The target is the broad specificity phosphatase PhoE from Ekhidna.

Target sequence: MKKHLITILLFTFAIITFAQNQTTFILVRHAEKAIDGTDNPPLNDAGMERANYLADLLKNQDITALYATPFTRTKKTLQPIADQQELSITEYAPSDKDEWLKSVVKKHAGGTIVISGHSNTIPGLANALLGEEKFEQFDDSDYSNLLIIVIDKVGEGKLVRLKF

Starting minibinder sequence: MSRAEYLEAEREVRRALRELERLLRRGASEARVHEHIDASARKFADFPTKMAMRFLEEMIEIVEREAGDTPMGQRAIRALEEILGQYNH

In silico complex, binder last:
């Protein structure tokens, strides 16, 4: 009886340990922007609805960190999540995607990280996490990609691609 | 942007461009070059878009001139081109 209990406890501990080592990345392009003649426009009405919908989709997930490039549209895409979960948005501008993603994993290991970016750069972040050239630049009219990538290690991710 | 703010932004950009040139000429590590690029890109995001884009283009020209024939230089150029592209996407 004691030997079987110790064996079950060790097996249970090992399962919990492996599950807690995985980090989840959720990558999105910024939502629809206004066309207001300014250099750094906010979201339009459709973009605000998309941002609110994203927060609703993720409301039952414990979000650990939010990253956005230093543009109004990328930050506003995450603002409903930030407000809902009482998080701040960290700005990012990585020139070295692999090294930056490794640093994010080191800081937030086992967590869930949401990244807002651009149609020309989100594909490269996803490819770096996956370790393969799966995505090219998104179409300029496509705001709908929700890329969920679960990793043990940068470059060995598993993809769930949704539309939202 | 006031004239005073514009002139200060110009001085700050010139300093960032000179530092990039200096780093490349002294053979600084790739990590140090990328750290400078990332810090510069974050700062330029506070500037008018045309100014920010022009200065990113000047950074590309510096890397092309100083290190364009090296793998590190080519990676830095691609990174700067992606950052520049964010303004249009």
């Amino acid at each position: 009886m004691k030997k079987h209990l110790i064996t079950i406890l060790l097996f249970t501990f090992a399962i919990i340990t492996f599950a807690q080592n995985q980090t989840t990345f959720i990558l999105v392009r910024h939502a629809e922007k206004a066309i207001d003649g300014t250099d750094n426009p906010p979201l339009n009405d459709a973009g605000m609805e998309r941002a609110n919908y994203l927060a609703d989709l993720l409301k039952n997930q414990d979000i650990t960190a939010l990253y956005a490039t230093p543009f109004t549209r990328t930050k506003k895409t995450l603002q409903p999540i930030a407000d809902q979960q009482e998080l701040s948005i960290t700005e990012y501008a990585p020139s070295d995607k692999d090294e930056w993603l490794k640093s994010v994993v080191k800081k937030h290991a086992g967590g869930t990280i949401v990244i807002s970016g651009h149609s020309n750069t989100i594909p490269g972040l996803a490819n770096a996490l996956l370790g393969e050239e799966k995505f090219e630049q998104f179409d300029d009219s496509d705001y709908s990609n929700l890329l969920i990538i679960v990793i043990d290690k940068v470059g060995e991710g598993k993809l769930v691609r949704l539309k939202f | 942007m006031s004239r005073a703010e514009y002139l200060e932004a110009e001085r700050e950009v010139r300093r960032a461009l000179r530092e990039l040139e200096r780093l490349l000429r002294r053979g600084a590590s790739e990590a140090r070059v990328h750290e400078h690029i990332d810090a510069s890109a974050r700062k330029f995001a506070d500037f008018p878009t045309k100014m920010a884009m022009r200065f990113l283009e000047e950074m590309i020209e510096i890397v092309e001139r100083e290190a364009g024939d090296t793998p590190m230089g080519q990676r830095a150029i691609r990174a700067l081109e992606e950052i520049l592209g964010q303004y249009n996407h």

Every structure and outcome described here is a computational prediction, not a measurement.

The first candidate carries Y87F, in binder helix 4, where the tyrosine rests against target F71. It ranks lower than the starting design, which remains the parent sequence. Phenylalanine still meets F71, so the contacts do not explain the cost of removing the hydroxyl.

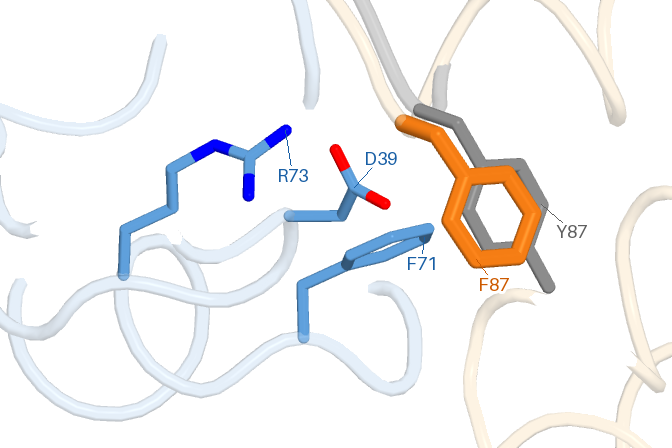
Y87F near target D39, F71 and R73, with the old side chain gray, the new one orange and target residues blue. Only one of the repeated predictions is pictured each time, with dashes for its possible hydrogen bonds; only those that persist from model to model count as bonds in the text.

D38R/H89D changes two sites. In helix 2, binder D38 lies against target P94 and hydrogen-bonds to the side chain and backbone of S95. The binder's C-terminal H89 touches target N120 and hydrogen-bonds to S119, D140 and, through its own backbone, H30. The pair ranks lower. D89 gains a salt bridge to target R29, among other contacts, but loses D140, while R38 only grazes S95. These losses may outweigh the gains, though neither swap is isolated.

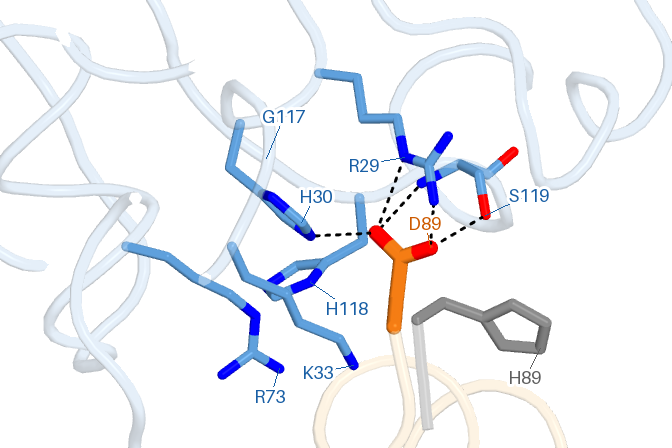
H89D with target R29, H30, R73, H118 and S119.

In D38V/T49R, the aspartate that bonds to target S95 is replaced along with a helix 3 threonine that hydrogen-bonds to target D39. This candidate ranks far lower, and no reliable complex is predicted. Valine cannot make the aspartate's hydrogen bonds and arginine is much longer than threonine, so either could be responsible.

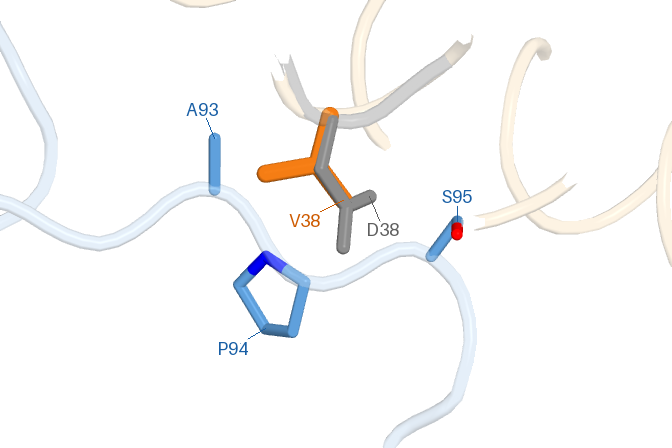
D38V laid onto the parent's pose, beside target A93, P94 and S95.

P48N/Q86Y alters a loop proline that skims target D39 and a helix 4 glutamine seated against target F71, H118 and T121. The glutamine's backbone also hydrogen-bonds to target R73 and H118. The result ranks far lower, with the binder's placement uncertain. A rigid aromatic ring may not fit at 86, or the loop may need proline to hold its shape.

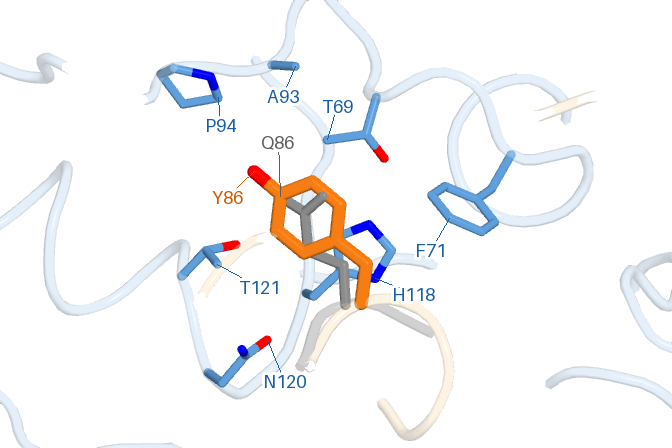
Q86Y among target T69, F71, P94, H118 and T121.

H89Q alone replaces the histidine that meets target H30, S119, N120 and D140. It ranks lower than the parent sequence. Glutamine keeps the S119 bond and the N120 contact but loses the bonds to H30 and D140, suggesting that an amide only partly stands in for the imidazole ring at this polar site.

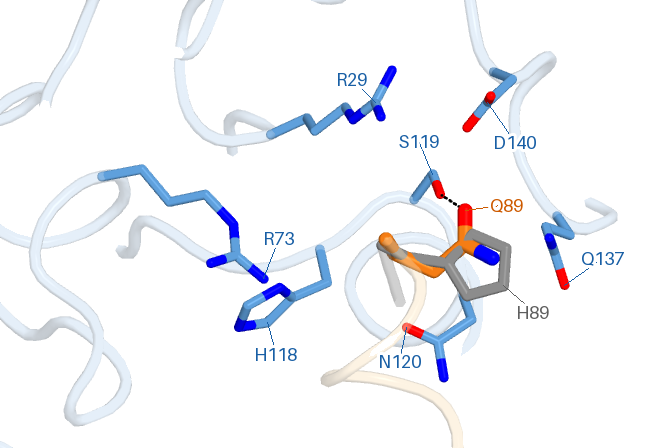
H89Q with target S119, N120, Q137 and D140.

R42Y/H89Q combines that terminal swap with one in helix 2, where the arginine makes only glancing contact with target E91 and A93. Together they rank lower. Y42 leans on E91 and hydrogen-bonds to it, while Q89 retains only its bond to target S119. Since H89Q is unfavorable alone, it could be masking a benefit at 42.

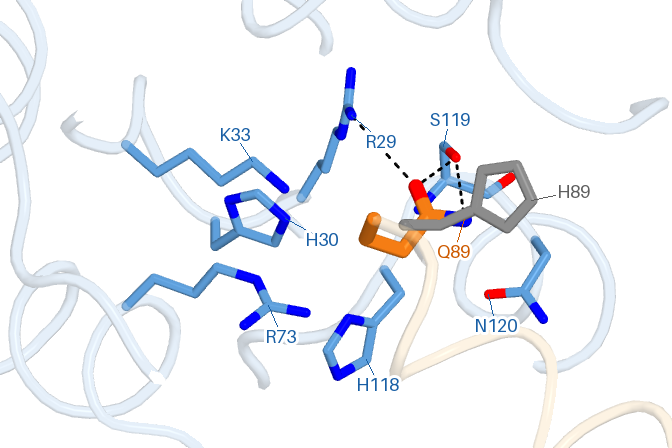
The H89Q swap of R42Y/H89Q, near target H30, S119 and N120.

Next comes I37Y/E82M. Binder I37, in helix 2, brushes target S95, and E82, in helix 4, forms a salt bridge with target K97 and a backbone hydrogen bond to N120. The candidate ranks far lower and yields no dependable binding geometry. Loss of the charge pair and crowding by the tyrosine are both plausible causes.

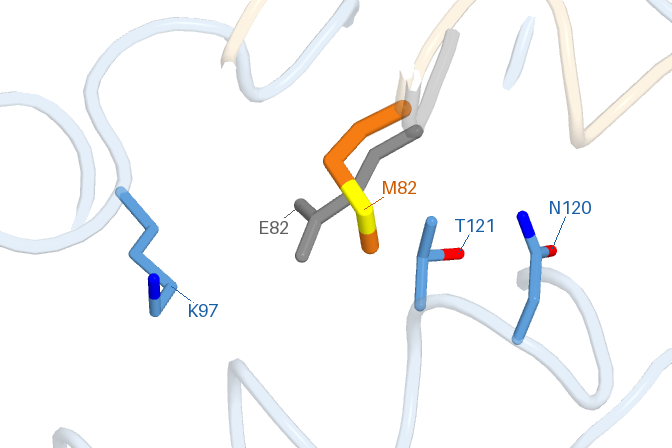
E82M beside target K97, N120 and T121.

R42F changes only the arginine at the fringe of target E91 and A93. It ranks higher and becomes the parent sequence. The phenyl ring lies across target P70, E91, Y92 and A93, probably burying a surface that the flexible, charged arginine leaves largely exposed.

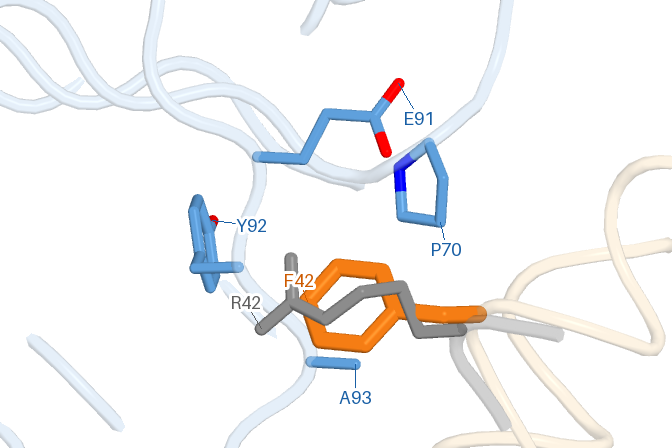
R42F with target P70, E91, Y92 and A93.

On this background, D38M removes the carboxylate that sits by target P94 and bonds to S95. The single swap ranks far lower, and the binder can no longer be placed with confidence. Methionine cannot reproduce those hydrogen bonds, which suggests that a short acceptor anchors helix 2 here. The earlier candidates with arginine or valine at 38 fit that reading.

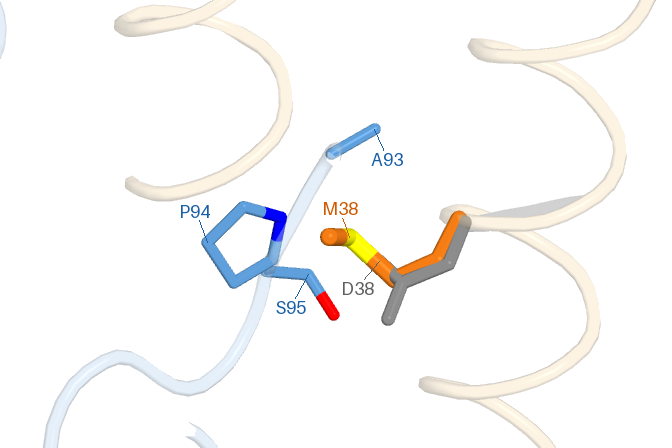
D38M superposed on the parent's pose, near target A93, P94 and S95.

D46Y replaces a helix 2 aspartate that has no consistent contact with the target. This candidate ranks higher, and the swap is carried forward. Tyrosine hydrogen-bonds to target K75 and E91, apparently reaching partners too distant for aspartate. Removing a negative charge near E91 may also help.

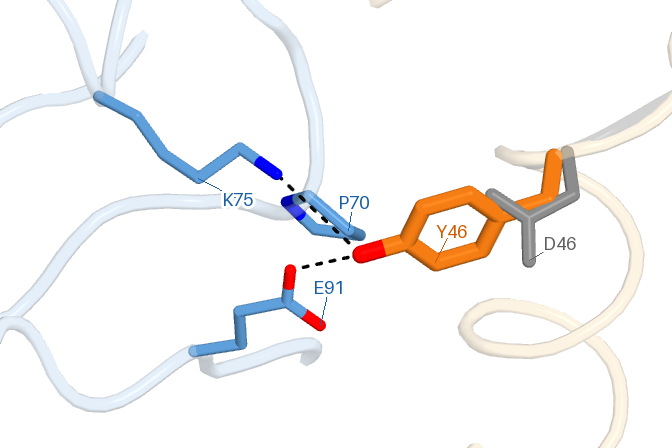
D46Y with target P70, K75 and E91.

F42I/Q86M exchanges the ring covering target P70 and E91 through A93, together with the glutamine against target F71, H118 and T121. The combination ranks higher, so both swaps enter the parent sequence. M86 keeps the glutamine's contacts, backbone bonds included, and adds target T69 and P94, whereas I42 touches just target Y92. Nearby, binder Y46 settles against target E91 and binder E82 against target T121, while binder D38 and T49 lose hydrogen bonds involving backbone atoms. A flexible, nonpolar methionine plausibly suits the space beside target F71, but the gain cannot be assigned to either swap alone.

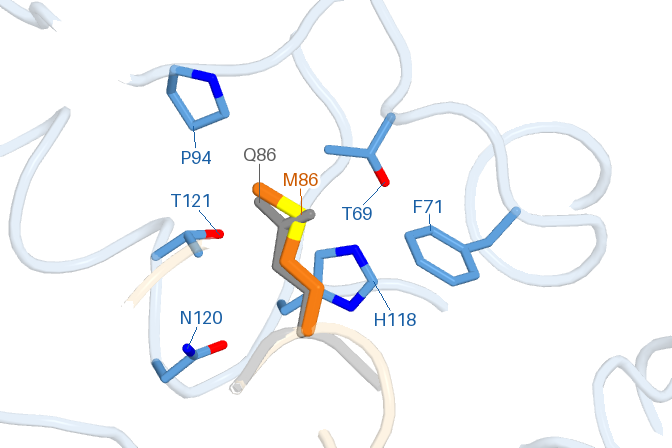
Q86M among target T69, F71, P94, H118 and T121.

Y46W/M86N replaces the tyrosine bonded to target K75 and E91 and the methionine nestled among target T69, F71, P94, H118 and T121. It ranks lower. Tryptophan spreads onto P70 and F71 and still bonds to E91, but no longer to K75. The shorter asparagine gives up T69, P94 and T121, and binder H89 trades its bonds to target S119 and D140 for one to Q137. Poorer filling at 86 and the lost hydrogen bonds could each contribute.

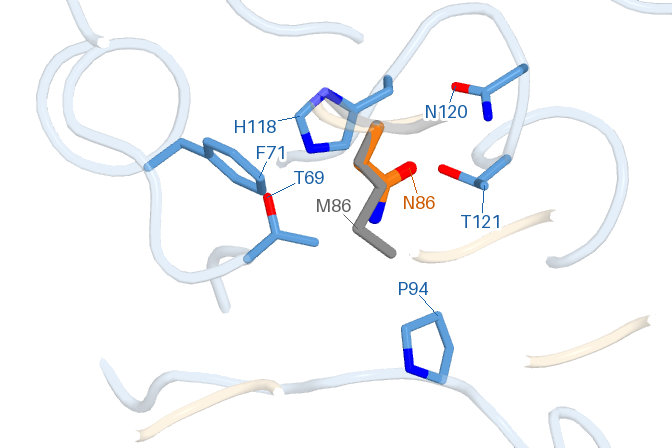
M86N with target T69, F71, P94, H118 and T121.

With E82Y, the change falls on the glutamate that pairs with target K97, touches T121 and bonds through its backbone to N120. The candidate ranks lower than the parent sequence. Tyrosine lies along K97 and T121 and bonds to the T121 backbone, but the salt bridge and N120 bond are gone. A negative charge seems preferable opposite this lysine, consistent with I37Y/E82M.

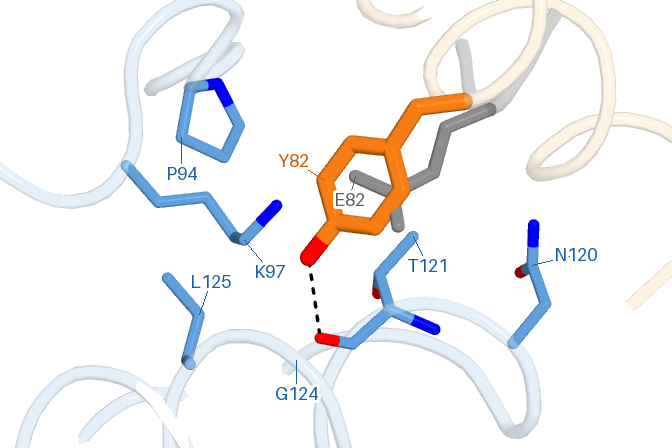
E82Y near target K97, N120 and T121.

Y87F/H89Q joins two earlier swaps, at the tyrosine on target F71 and the histidine bonded to target S119 and D140. As each does separately, the pair ranks lower. F87 stays on F71, and Q89 holds target H30, S119 and N120 but not D140. That bond is missing in every replacement at 89, making it a possible shared cause.

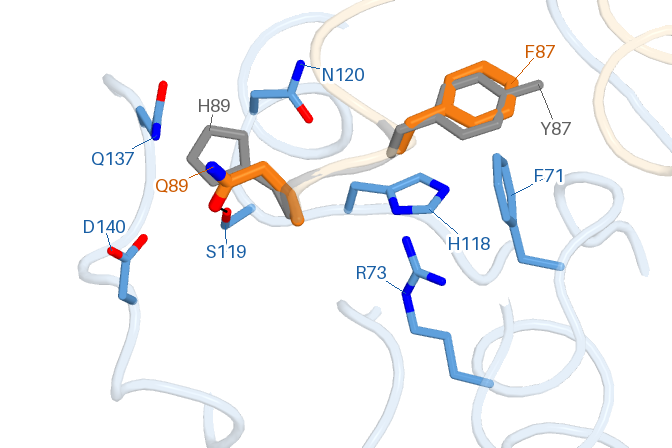
Y87F/H89Q with target F71, S119, N120 and D140.

T49G strips the side chain from a threonine that, in the current parent, rests on target D39 without hydrogen bonds. The ranking is about level, and the parent sequence keeps T49. Glycine hardly reaches D39, so this contact probably contributes little.

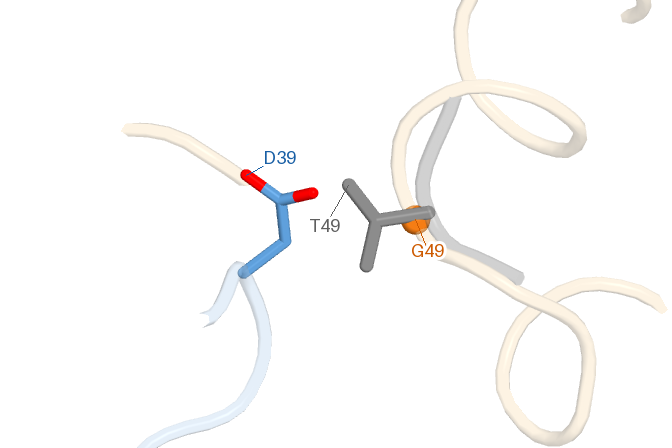
T49G beside target D39.

A76L/A79G alters two alanines in helix 4: A76 has no persistent target contact, and A79 sits against target S95. This candidate ranks higher, and both swaps are kept. L76 makes no lasting contact either, and G79 only skims S95. However, binder D38 regains target P94 and its bond to the S95 backbone, and binder I83 takes over its contact with target A93, while binder M86 loses P94. The helices may seat a little differently, though the swapped residues' own contacts do not explain the gain.

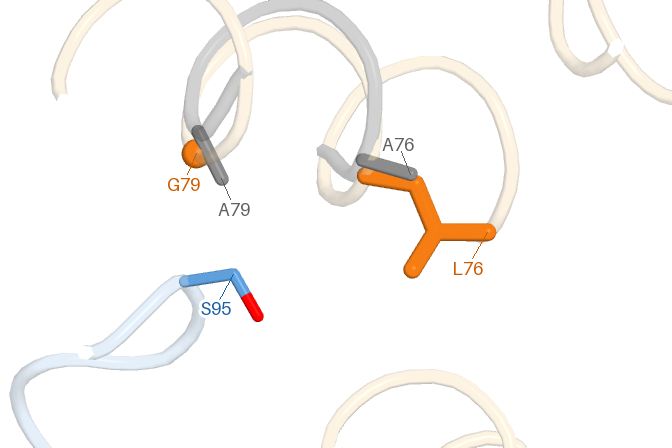
A76L/A79G with target S95.

That candidate is the best overall. It carries R42I/D46Y/A76L/A79G/Q86M relative to the start, ranks far higher than it, and has a confidently predicted interface.

Final sequence: MSRAEYLEAEREVRRALRELERLLRRGASEARVHEHIDASAIKFAYFPTKMAMRFLEEMIEIVEREAGDTPMGQRLIRGLEEILGMYNH

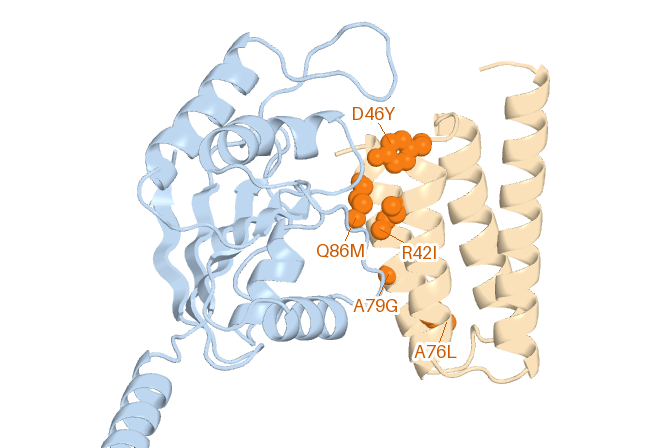
The final complex, with the target pale blue, the binder pale orange and side chains that differ from the start as orange spheres.

The predictions favor a binder that meets PhoE through helices 2 and 4 and the C-terminus. On helix 2, they favor aspartate at 38, hydrogen-bonded to target S95, with binder H34 and I37 meeting the same serine. Position 42 suits a hydrophobic side chain against target E91 and Y92: phenylalanine ranks higher than arginine, and isoleucine serves alongside M86. At 46, tyrosine offers the length and polar tip to reach target K75 and E91.

On helix 4, the predicted preferences are glutamate at 82 opposite target K97, methionine at 86 among target T69, F71, H118 and T121, and tyrosine at 87 against F71. Leucine at 76 and glycine at 79 are favored as a pair, with binder I83 covering target A93 through S95. Histidine is preferred at 89, although the final model shows it touching target N120 and bonding through its backbone to R29 and H30, without the earlier S119 and D140 bonds, so the reason remains uncertain.

The predictions argue most strongly against replacing binder D38, and also against losing the charge at 82, the hydroxyl at 87 or the histidine at 89. Tyrosine or asparagine at 86, tyrosine at 37 and tryptophan at 46 are suspect, though each appears only with a second swap. Added contact area does not reliably improve predicted binding when it comes at the expense of a hydrogen bond or salt bridge.